User: What surface of the target does this binder cover?

Expert: It covers a helix and an edge strand in one region of bacterial translation initiation factor IF-3, plus a sheet face in another. The target is from Enterobacterales, and the binder is a 68-residue minibinder.

User: Here are the sequences.

Target: MRLTNLNGDSMGIVNLKDALTEAKACGVDLVEISPNADPPVCKIMNYGKFLYERSKTLKRQKKKQKVIHIKEIKFRPSTEEGDYKVKLRNLIRFLKEGNKVKITLRFRGREMAHQYIGRNLLLRIKQDLDTISIVEFFPTRIEGRQMVMMLSPKKI

Starting binder: PIYRFTDKDFYDLFDIAEKYKDDPEIVSILYELGYEQYENGPVVYSEQDLTLAEIFEFVVEKLKEDDN

Backbone model:
Amino acid sequence: MRLTNLNGDSMGIVNLKDALTEAKACGVDLVEISPNADPPVCKIMNYGKFLYERSKTLKRQKKKQKVIHIKEIKFRPSTEEGDYKVKLRNLIRFLKEGNKVKITLRFRGREMAHQYIGRNLLLRIKQDLDTISIVEFFPTRIEGRQMVMMLSPKKI
Amino acid sequence: PIYRFTDKDFYDLFDIAEKYKDDPEIVSILYELGYEQYENGPVVYSEQDLTLAEIFEFVVEKLKEDDN
Repeated sequence: MRLTNLNGDSMGIVNLKDALTEAKACGVDLVEISPNADPPVCKIMNYGKFLYERSKTLKRQKKKQKVIHIKEIKFRPSTEEGDYKVKLRNLIRFLKEGNKVKITLRFRGREMAHQYIGRNLLLRIKQDLDTISIVEFFPTRIEGRQMVMMLSPKKI
Repeated sequence: PIYRFTDKDFYDLFDIAEKYKDDPEIVSILYELGYEQYENGPVVYSEQDLTLAEIFEFVVEKLKEDDN
């Protein structure tokens, strides 16, 4: 891997073991920035501090824009067609207003045995909103008796 | 531990966001930060004894403290 130390100085190409030793000696983390590079590019830095600095950058960027809200709509796996259409209209409105949407399926009792119904419902919602939304998170599994999908509005 | 942002970490973010639901800006930053790590986040080798969720919660708390 190509390694950059805490001060930003290149240490050349080193193996994983030596890179980890250097990160431990500095009391911080080894972060693989460019895993697809050959060799992979890594940096010695505090990951928590990196995330904090990134959050401050995001906050500054949002000062120039109105606050983006996350609107939640809950579905049951067995949501009937009329209720689906009402909720879909609300999802469309929220997305067109520039908000992200959180779609939550809550499973109870016997519904836990039929998780594929919930997955199929999320796929339907994704397809119905495909022209106006981007999927930020699509669940691969149920967690805590729920499945959650996140959509953001498409930028034109 | 080795940090790699996964689906479980996104579910953990949903739990953290619930704690801050009265602050839409913080929730928005949390989700955007999480999405960036989910889509393009690095692999991190760390000696610290924290979960990824705990790191994110600490970051958000620190960001909120800066406003006070």

How are changes judged?

Expert: Each trial is compared with the current lead, initially the starting binder. All structures and binding changes are computed from predicted interfaces, and none is measured.

User: What does Y11F+Y38N do, in the binder's first and second helices?

Expert: Predicted affinity is much lower. In the lead, both tyrosines rest against target Phe137, and binder Tyr11 also hydrogen-bonds to the backbone of target Arg141 and Val148. Phenylalanine lacks the hydroxyl for those bonds, and asparagine lacks a ring. The variant has no reliable placement, so its contacts are unknown.

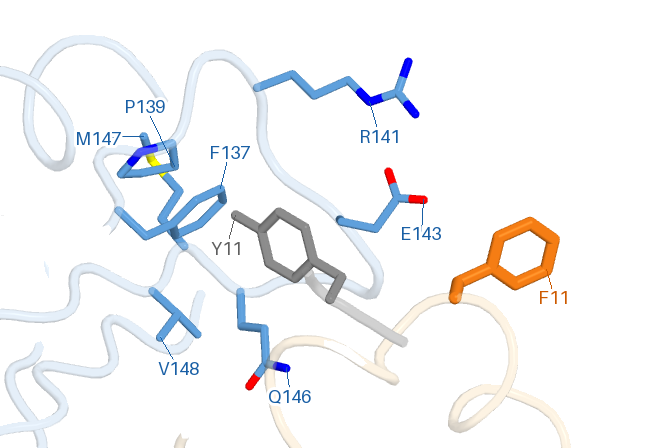
Y11F overlaid on the earlier pose near target Phe137, Arg141 and Val148, with the old side chain gray, the new one orange and target residues blue. Here and below, any dashes link polar atoms that lie close in one sampled model; the discussion ignores those that don't recur across predictions.

User: And E32D+F56P, in the second and third helices?

Expert: The pair is predicted to destabilize the complex severely, and no trustworthy pose emerges. Binder Glu32 ordinarily forms a salt bridge with target Lys62, while binder Phe56 lies against target Leu51. Aspartate keeps the charge with less reach; proline removes the ring and may disrupt the helix.

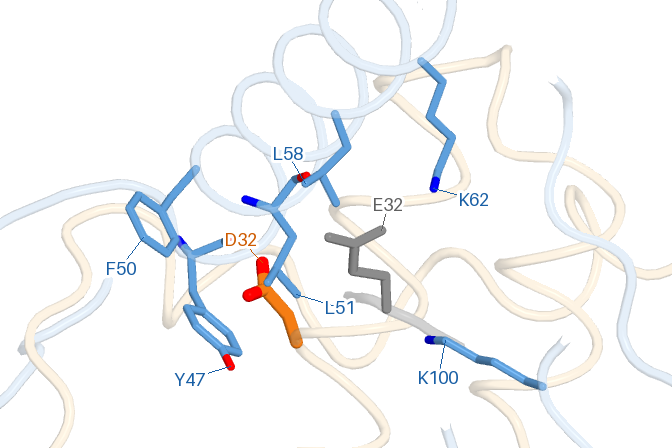
E32D overlaid on the earlier pose, with target Leu58, Lys62 and Lys100.

User: How does Y11L+L33V fare?

Expert: Predicted affinity is far lower. Binder Leu11 still touches target Phe137, Glu143 and Val148 but cannot make the tyrosine's hydrogen bonds. In the second helix, binder Val33 meets only target Ser55, where leucine reaches Leu51, Arg54 and Leu58. Both shorter side chains plausibly fit less well.

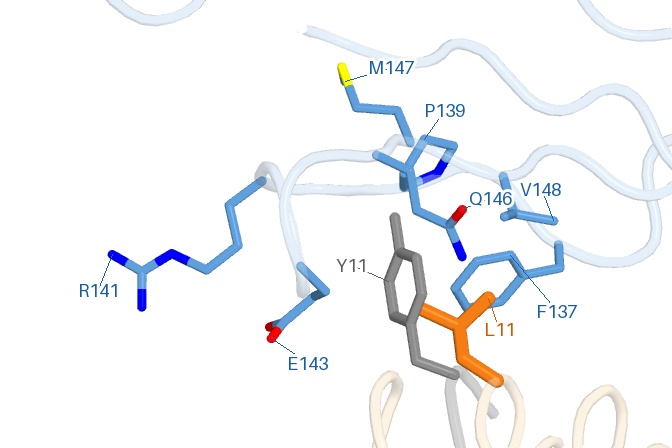
Y11L beside target Phe137, Glu143 and Val148.

User: What about Y11F+Y38F+V59A?

Expert: This is predicted to destabilize the complex greatly. Binder Phe38 stays on target Phe137, and binder Ala59, in the third helix, stays on target Leu51 and Tyr52. Binder Phe11, however, loses both the backbone hydrogen bonds and its contact with target Phe137. That suggests the hydroxyl positions the ring, although the other changes could contribute.

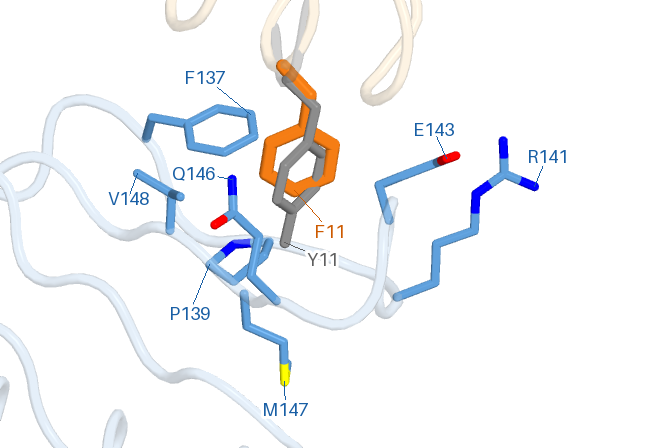
Y11F with target Phe137, Arg141, Met147 and Val148.

User: What happens with F10W+F14Y in the first helix?

Expert: Predicted affinity is lower. Binder Trp10 keeps target Phe137 and adds Glu136, but binder Tyr14 makes no lasting contact, whereas phenylalanine there sits among target Lys102, Phe137, Val148 and Met150. This largely nonpolar patch may not accept a hydroxyl, or the bulkier tryptophan may displace its neighbor.

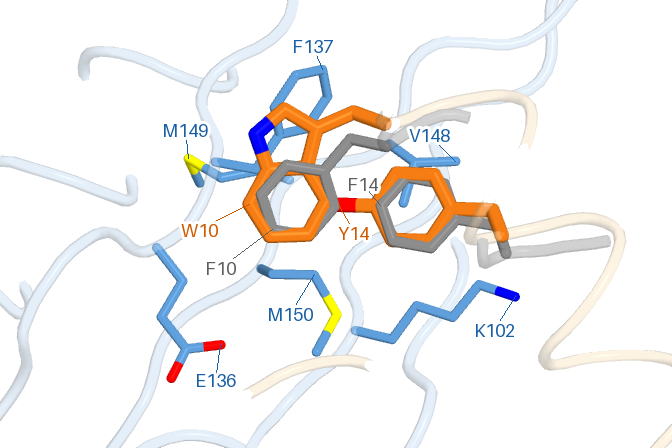
F14Y and F10W near target Lys102, Phe137, Val148 and Met150.

User: And Y31F+Y45Q+E47I, spanning the second helix, second strand and following loop?

Expert: These are predicted to destabilize the complex. Binder Phe31 preserves the packing on target Ile70 and Met150, and binder Ile47 touches target Gly27 where glutamate only grazes Lys24 and Asp29. Binder Gln45 keeps the backbone pairing with target Leu30, but of the tyrosine's packing partners, Leu16, Leu20 and Leu30, only Leu20 remains. Uncovering those leucines is the likeliest cost.

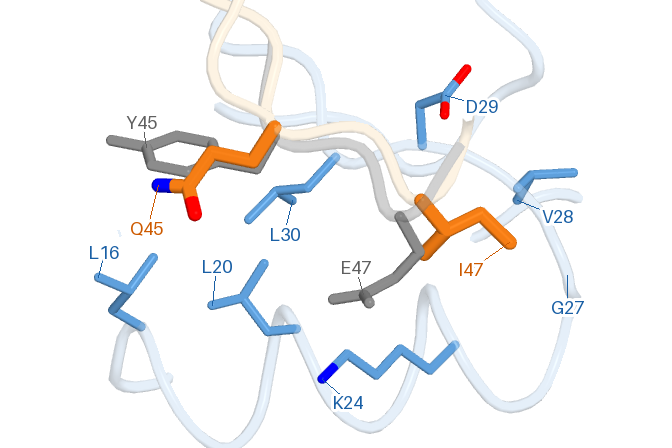
Y45Q and E47I with target Leu16, Leu20, Gly27 and Leu30.

User: What comes of E36W+L63S, in the second and third helices?

Expert: Predicted affinity is much lower, with no dependable pose. Tryptophan cannot replace binder Glu36's salt bridge to target Arg54. Serine is probably too small to cover target Ser55, Lys56 and Lys59 as binder Leu63 does. Either loss could matter.

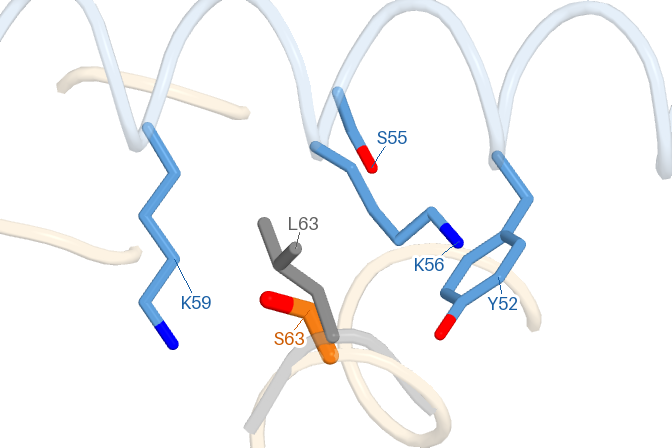
L63S near target Ser55, Lys56 and Lys59.

User: How about Y3A+P24K, in the first strand and second helix?

Expert: They are predicted to destabilize the complex strongly. Binder Tyr3 only brushes target Tyr47, and alanine loses that. Binder Pro24 rests on target His69, while lysine merely grazes it and Val67. Such small contact changes hardly explain the size of the effect; the binder's own fold may suffer.

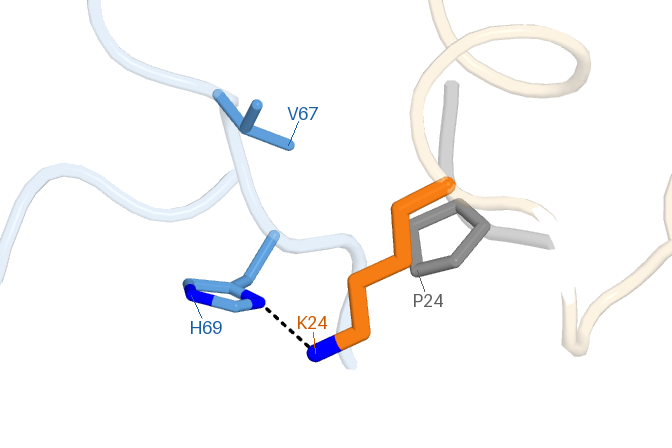
P24K beside target Val67 and His69.

User: What does D7E+E25I do, in the first and second helices?

Expert: Predicted affinity is higher, and this becomes the current lead. Binder Glu7 keeps the aspartate's hydrogen bonds to target Thr140 and its contact with Phe137, while adding packing on Pro139 and Thr140. Binder Ile25 only skims target Lys59, Lys62 and Val67, where glutamate leans on Lys59. The longer acid may fit the target's loop better, even though binder Tyr11 loses its bond to target Arg141, but neither change is tested alone.

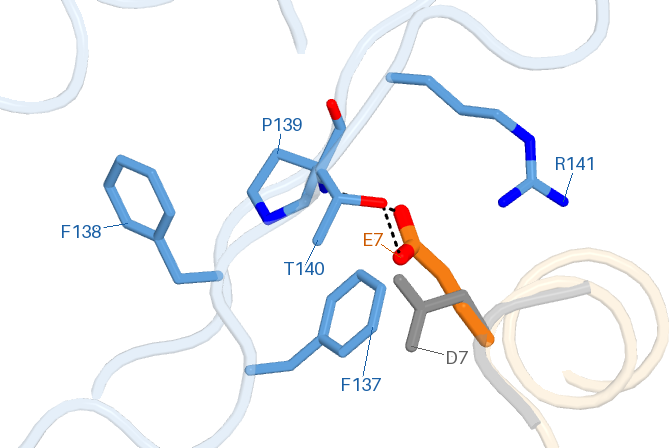
D7E with target Phe137, Pro139 and Thr140.

User: From that lead, what about E7K+F10L?

Expert: The pair is predicted to destabilize the complex sharply, leaving no credible pose. Lysine cannot accept hydrogen bonds from target Thr140 as binder Glu7 can, and leucine removes binder Phe10's ring from target Phe137. Losing the acid is a plausible cause.

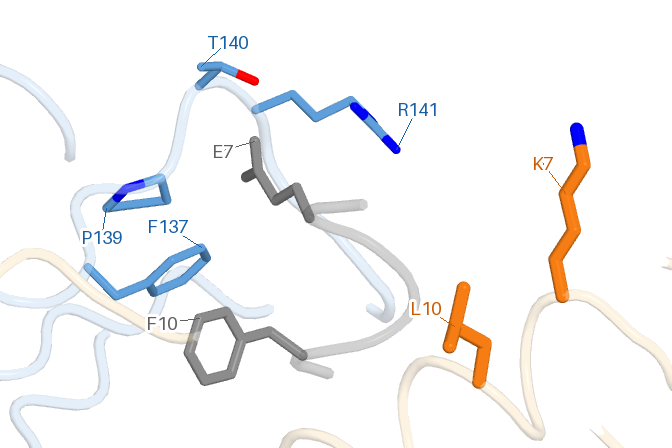
E7K and F10L overlaid on the earlier pose, near target Phe137 and Thr140.

User: And Y11E+V27F+E36Q?

Expert: Predicted affinity is far lower, and the binder shifts position. Binder Glu11 loses all the tyrosine's steady contacts, perhaps repelled by target Glu143. In the second helix, binder Phe27 loses valine's faint touch on target Ile70, and neutral Gln36 gives up the salt bridge to target Arg54. Binder Glu7 also slips off target Phe137 and Pro139.

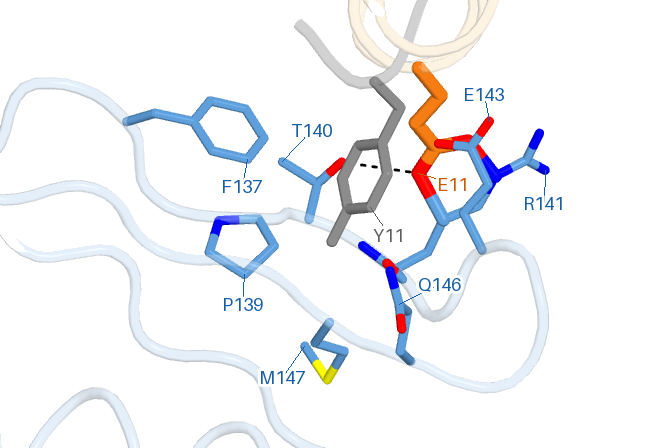
Y11E near target Phe137, Glu143 and Gln146.

User: What about E32D+Y35K+V43I, in the second helix and second strand?

Expert: Together they are predicted to stabilize the complex, and all are carried into the current lead. Binder Asp32 leaves target Leu58 but forms salt bridges with both Lys62 and Lys100. Binder Lys35 lies against target Glu136 as tyrosine does, now with a complementary charge. Binder Ile43 keeps the backbone pairing with target Glu32 and adds side-chain packing there. The credit cannot be divided, but the result points to F56P as the likelier problem in the earlier E32D trial.

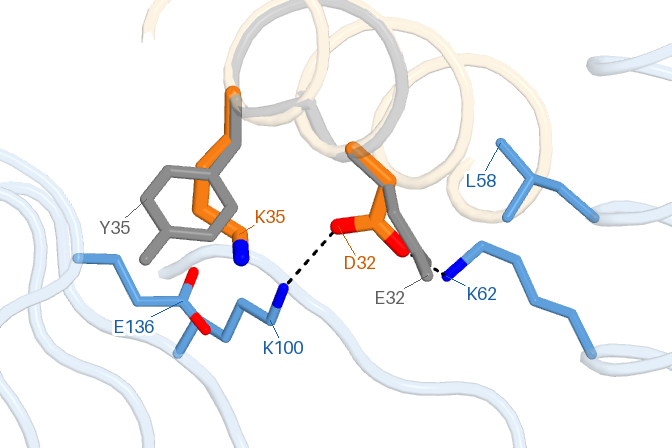
E32D and Y35K with target Lys62, Lys100 and Glu136.

User: How does F10P+E39S turn out?

Expert: Predicted affinity is much lower. Binder Pro10 still touches target Phe137, but nearby binder Glu7 loses that residue and its bond to the target Thr140 backbone. Proline probably distorts the first helix. In the second helix, binder Ser39 gives up only a faint contact with target Glu136.

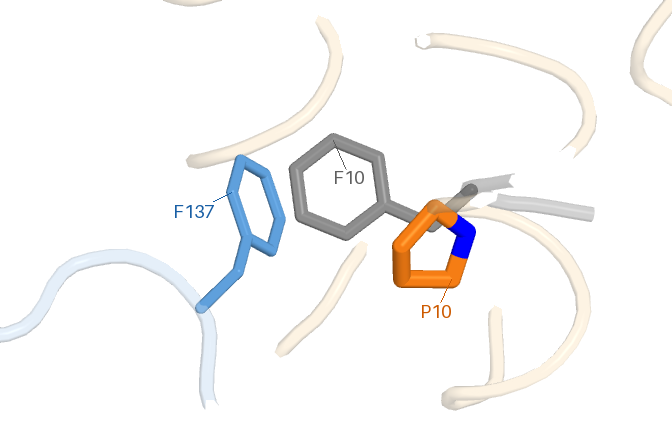
F10P beside target Phe137.

User: And E36N+V44I?

Expert: This is predicted to destabilize the complex. On the second strand, binder Ile44 touches the same target residues as valine: Asp29, Val31 and Tyr47. Binder Asn36 scarcely reaches target Arg54, and binder Leu33 loses that arginine too. The missing salt bridge is the likelier cause, consistent with the other replacements of binder Glu36.

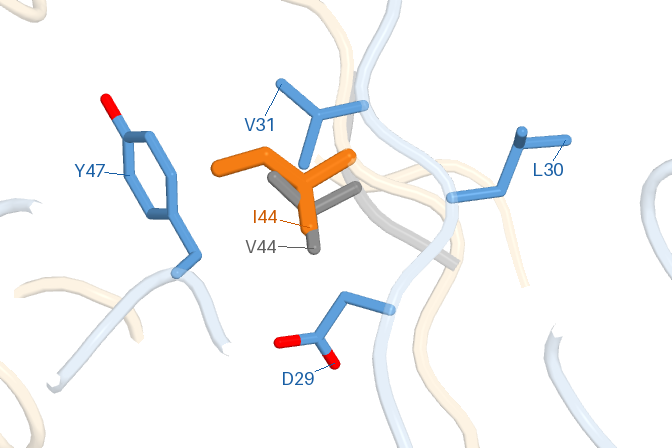
V44I with target Asp29, Val31 and Tyr47.

User: What does F10M+G41P do?

Expert: Predicted affinity is higher, making this the current lead. Binder Met10 takes over phenylalanine's contact with target Phe137. Binder Pro41 brushes target Pro35, where glycine has no steady contact, and binder Lys35 gains a salt bridge to target Glu136. Flexible methionine may settle more easily, or proline may stiffen the loop before the second strand.

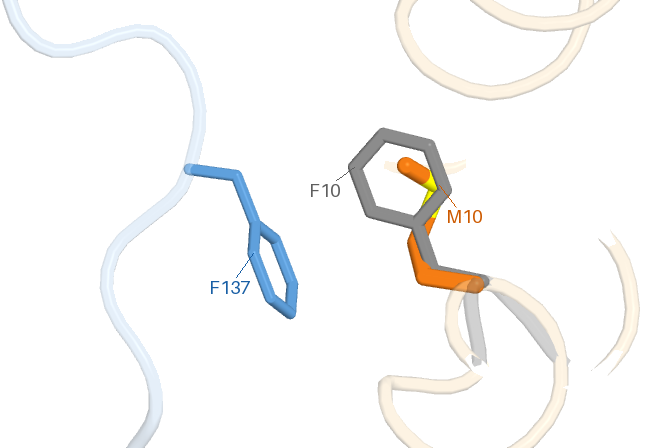
F10M beside target Phe137.

User: What about T51S+D66E, in a loop and the third helix?

Expert: Predicted affinity is lower, for reasons the contacts leave unclear. Binder position 51 stays off the target with either side chain. Binder Glu66 keeps aspartate's hydrogen bond and packing with target Tyr52 and adds Lys56. Elsewhere some contacts form and others break, including binder Leu33's with target Arg54.

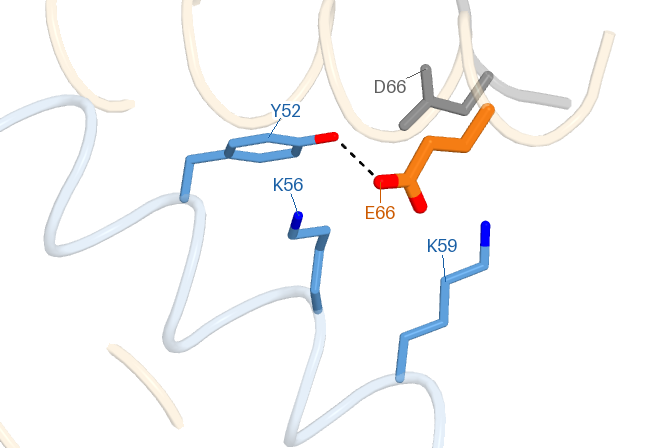
D66E with target Tyr52, Lys56 and Lys59.

User: And E39M+D66V?

Expert: Predicted affinity is about the same, so the lead stays. Binder Met39 loses a marginal contact with target Glu136. Binder Val66 gives up the hydrogen bond to target Tyr52 and hardly touches it, while binder Leu63 gains packing on that ring. The bond seems dispensable, or the new packing offsets it.

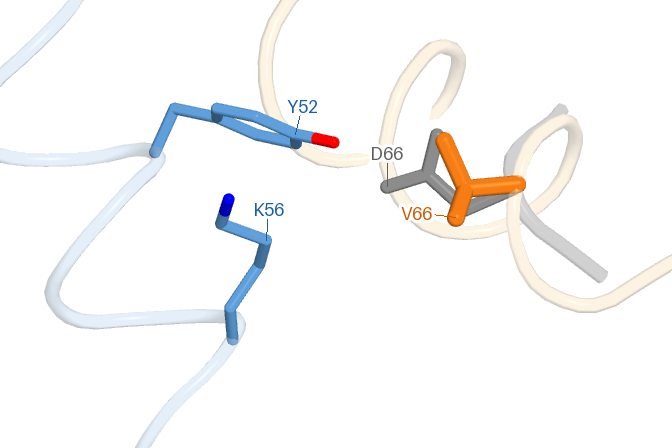
D66V near target Tyr52 and Lys56.

User: How does S46P+E47Q fare, where the second strand ends?

Expert: It is predicted to leave the complex about as stable, and is not kept. Binder Pro46 loses serine's hydrogen bond to target Asp29. Binder Gln47 trades glutamate's salt bridge with target Lys24 for packing on Lys24, Gly27 and Val28, plus hydrogen bonds with Val28 and Asp29. Gains and losses appear to cancel.

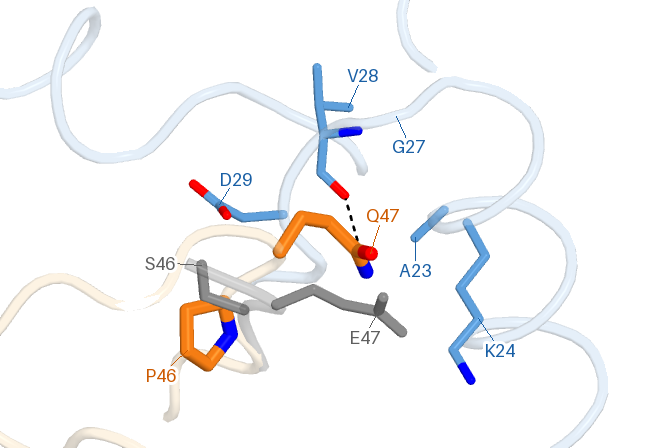
E47Q and S46P with target Lys24, Val28 and Asp29.

User: What about I29V+Q37F+E39L, all in the second helix?

Expert: These are predicted to destabilize the complex. Binder Val29 retains target Ser55, Leu58, Lys59 and Lys62, though with less bulk. Binder Leu39 makes no steady contact, like methionine before it. Binder Phe37 keeps target Leu51 but cannot make glutamine's hydrogen bond to Tyr47, which may be the main cost.

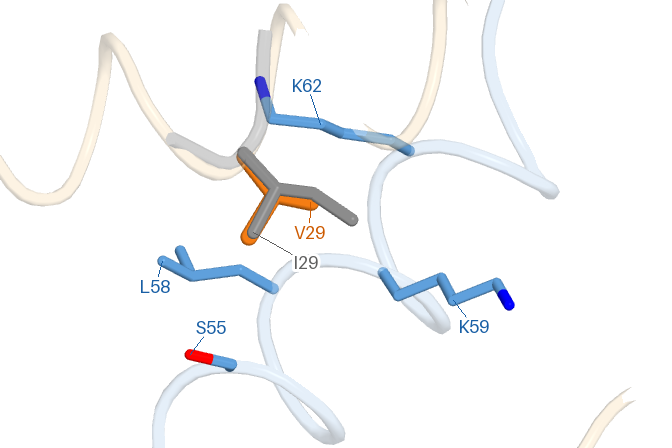
I29V among target Ser55, Leu58, Lys59 and Lys62.

User: Which design is best overall?

Expert: The current lead, carrying D7E+F10M+E25I+E32D+Y35K+G41P+V43I. Its predicted affinity is much higher than the starting binder's, and its interface is modelled with confidence.

Final binder: PIYRFTEKDMYDLFDIAEKYKDDPIIVSILYDLGKEQYENPPIVYSEQDLTLAEIFEFVVEKLKEDDN

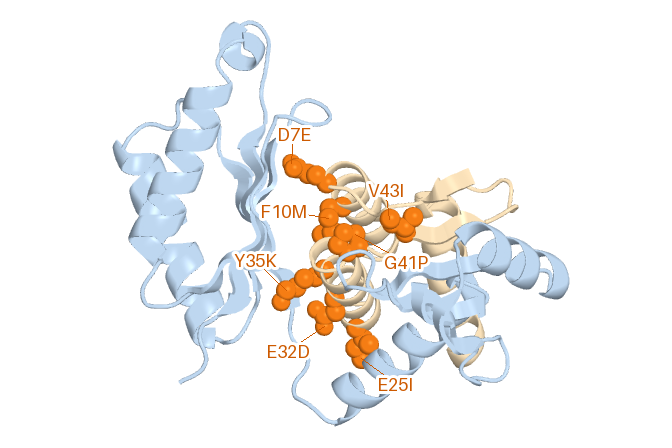
The final complex, with the target pale blue, the binder pale orange and side chains that differ from the start as orange spheres.

User: So what does this target want from a binder?

Expert: Every trial combines changes, so individual preferences are inferences. On the target's sheet around Phe137, Val148 and Met150, the predictions favor binder Tyr11 with its hydroxyl, Phe14 and a flexible Met10, with Glu7 hydrogen-bonding to target Thr140.

Along the target's helix, they favor nonpolar bulk from binder Ile29, Leu33, Phe56 and Leu63, with binder Gln37 bonding to target Tyr47. They also favor complementary charges: binder Glu36 for target Arg54, binder Asp32 for target Lys62 and Lys100, and binder Lys35 for target Glu136.

At the target's edge strand, they favor backbone pairing through binder Ile43 and Tyr45, with the tyrosine's ring covering target leucines. Binder positions 39, 46, 47 and 66 look more tolerant.

The predictions disfavor replacing binder Tyr11, removing the acid at binder position 7 or 36, shrinking the nonpolar contacts, and putting proline at helical positions 10 or 56.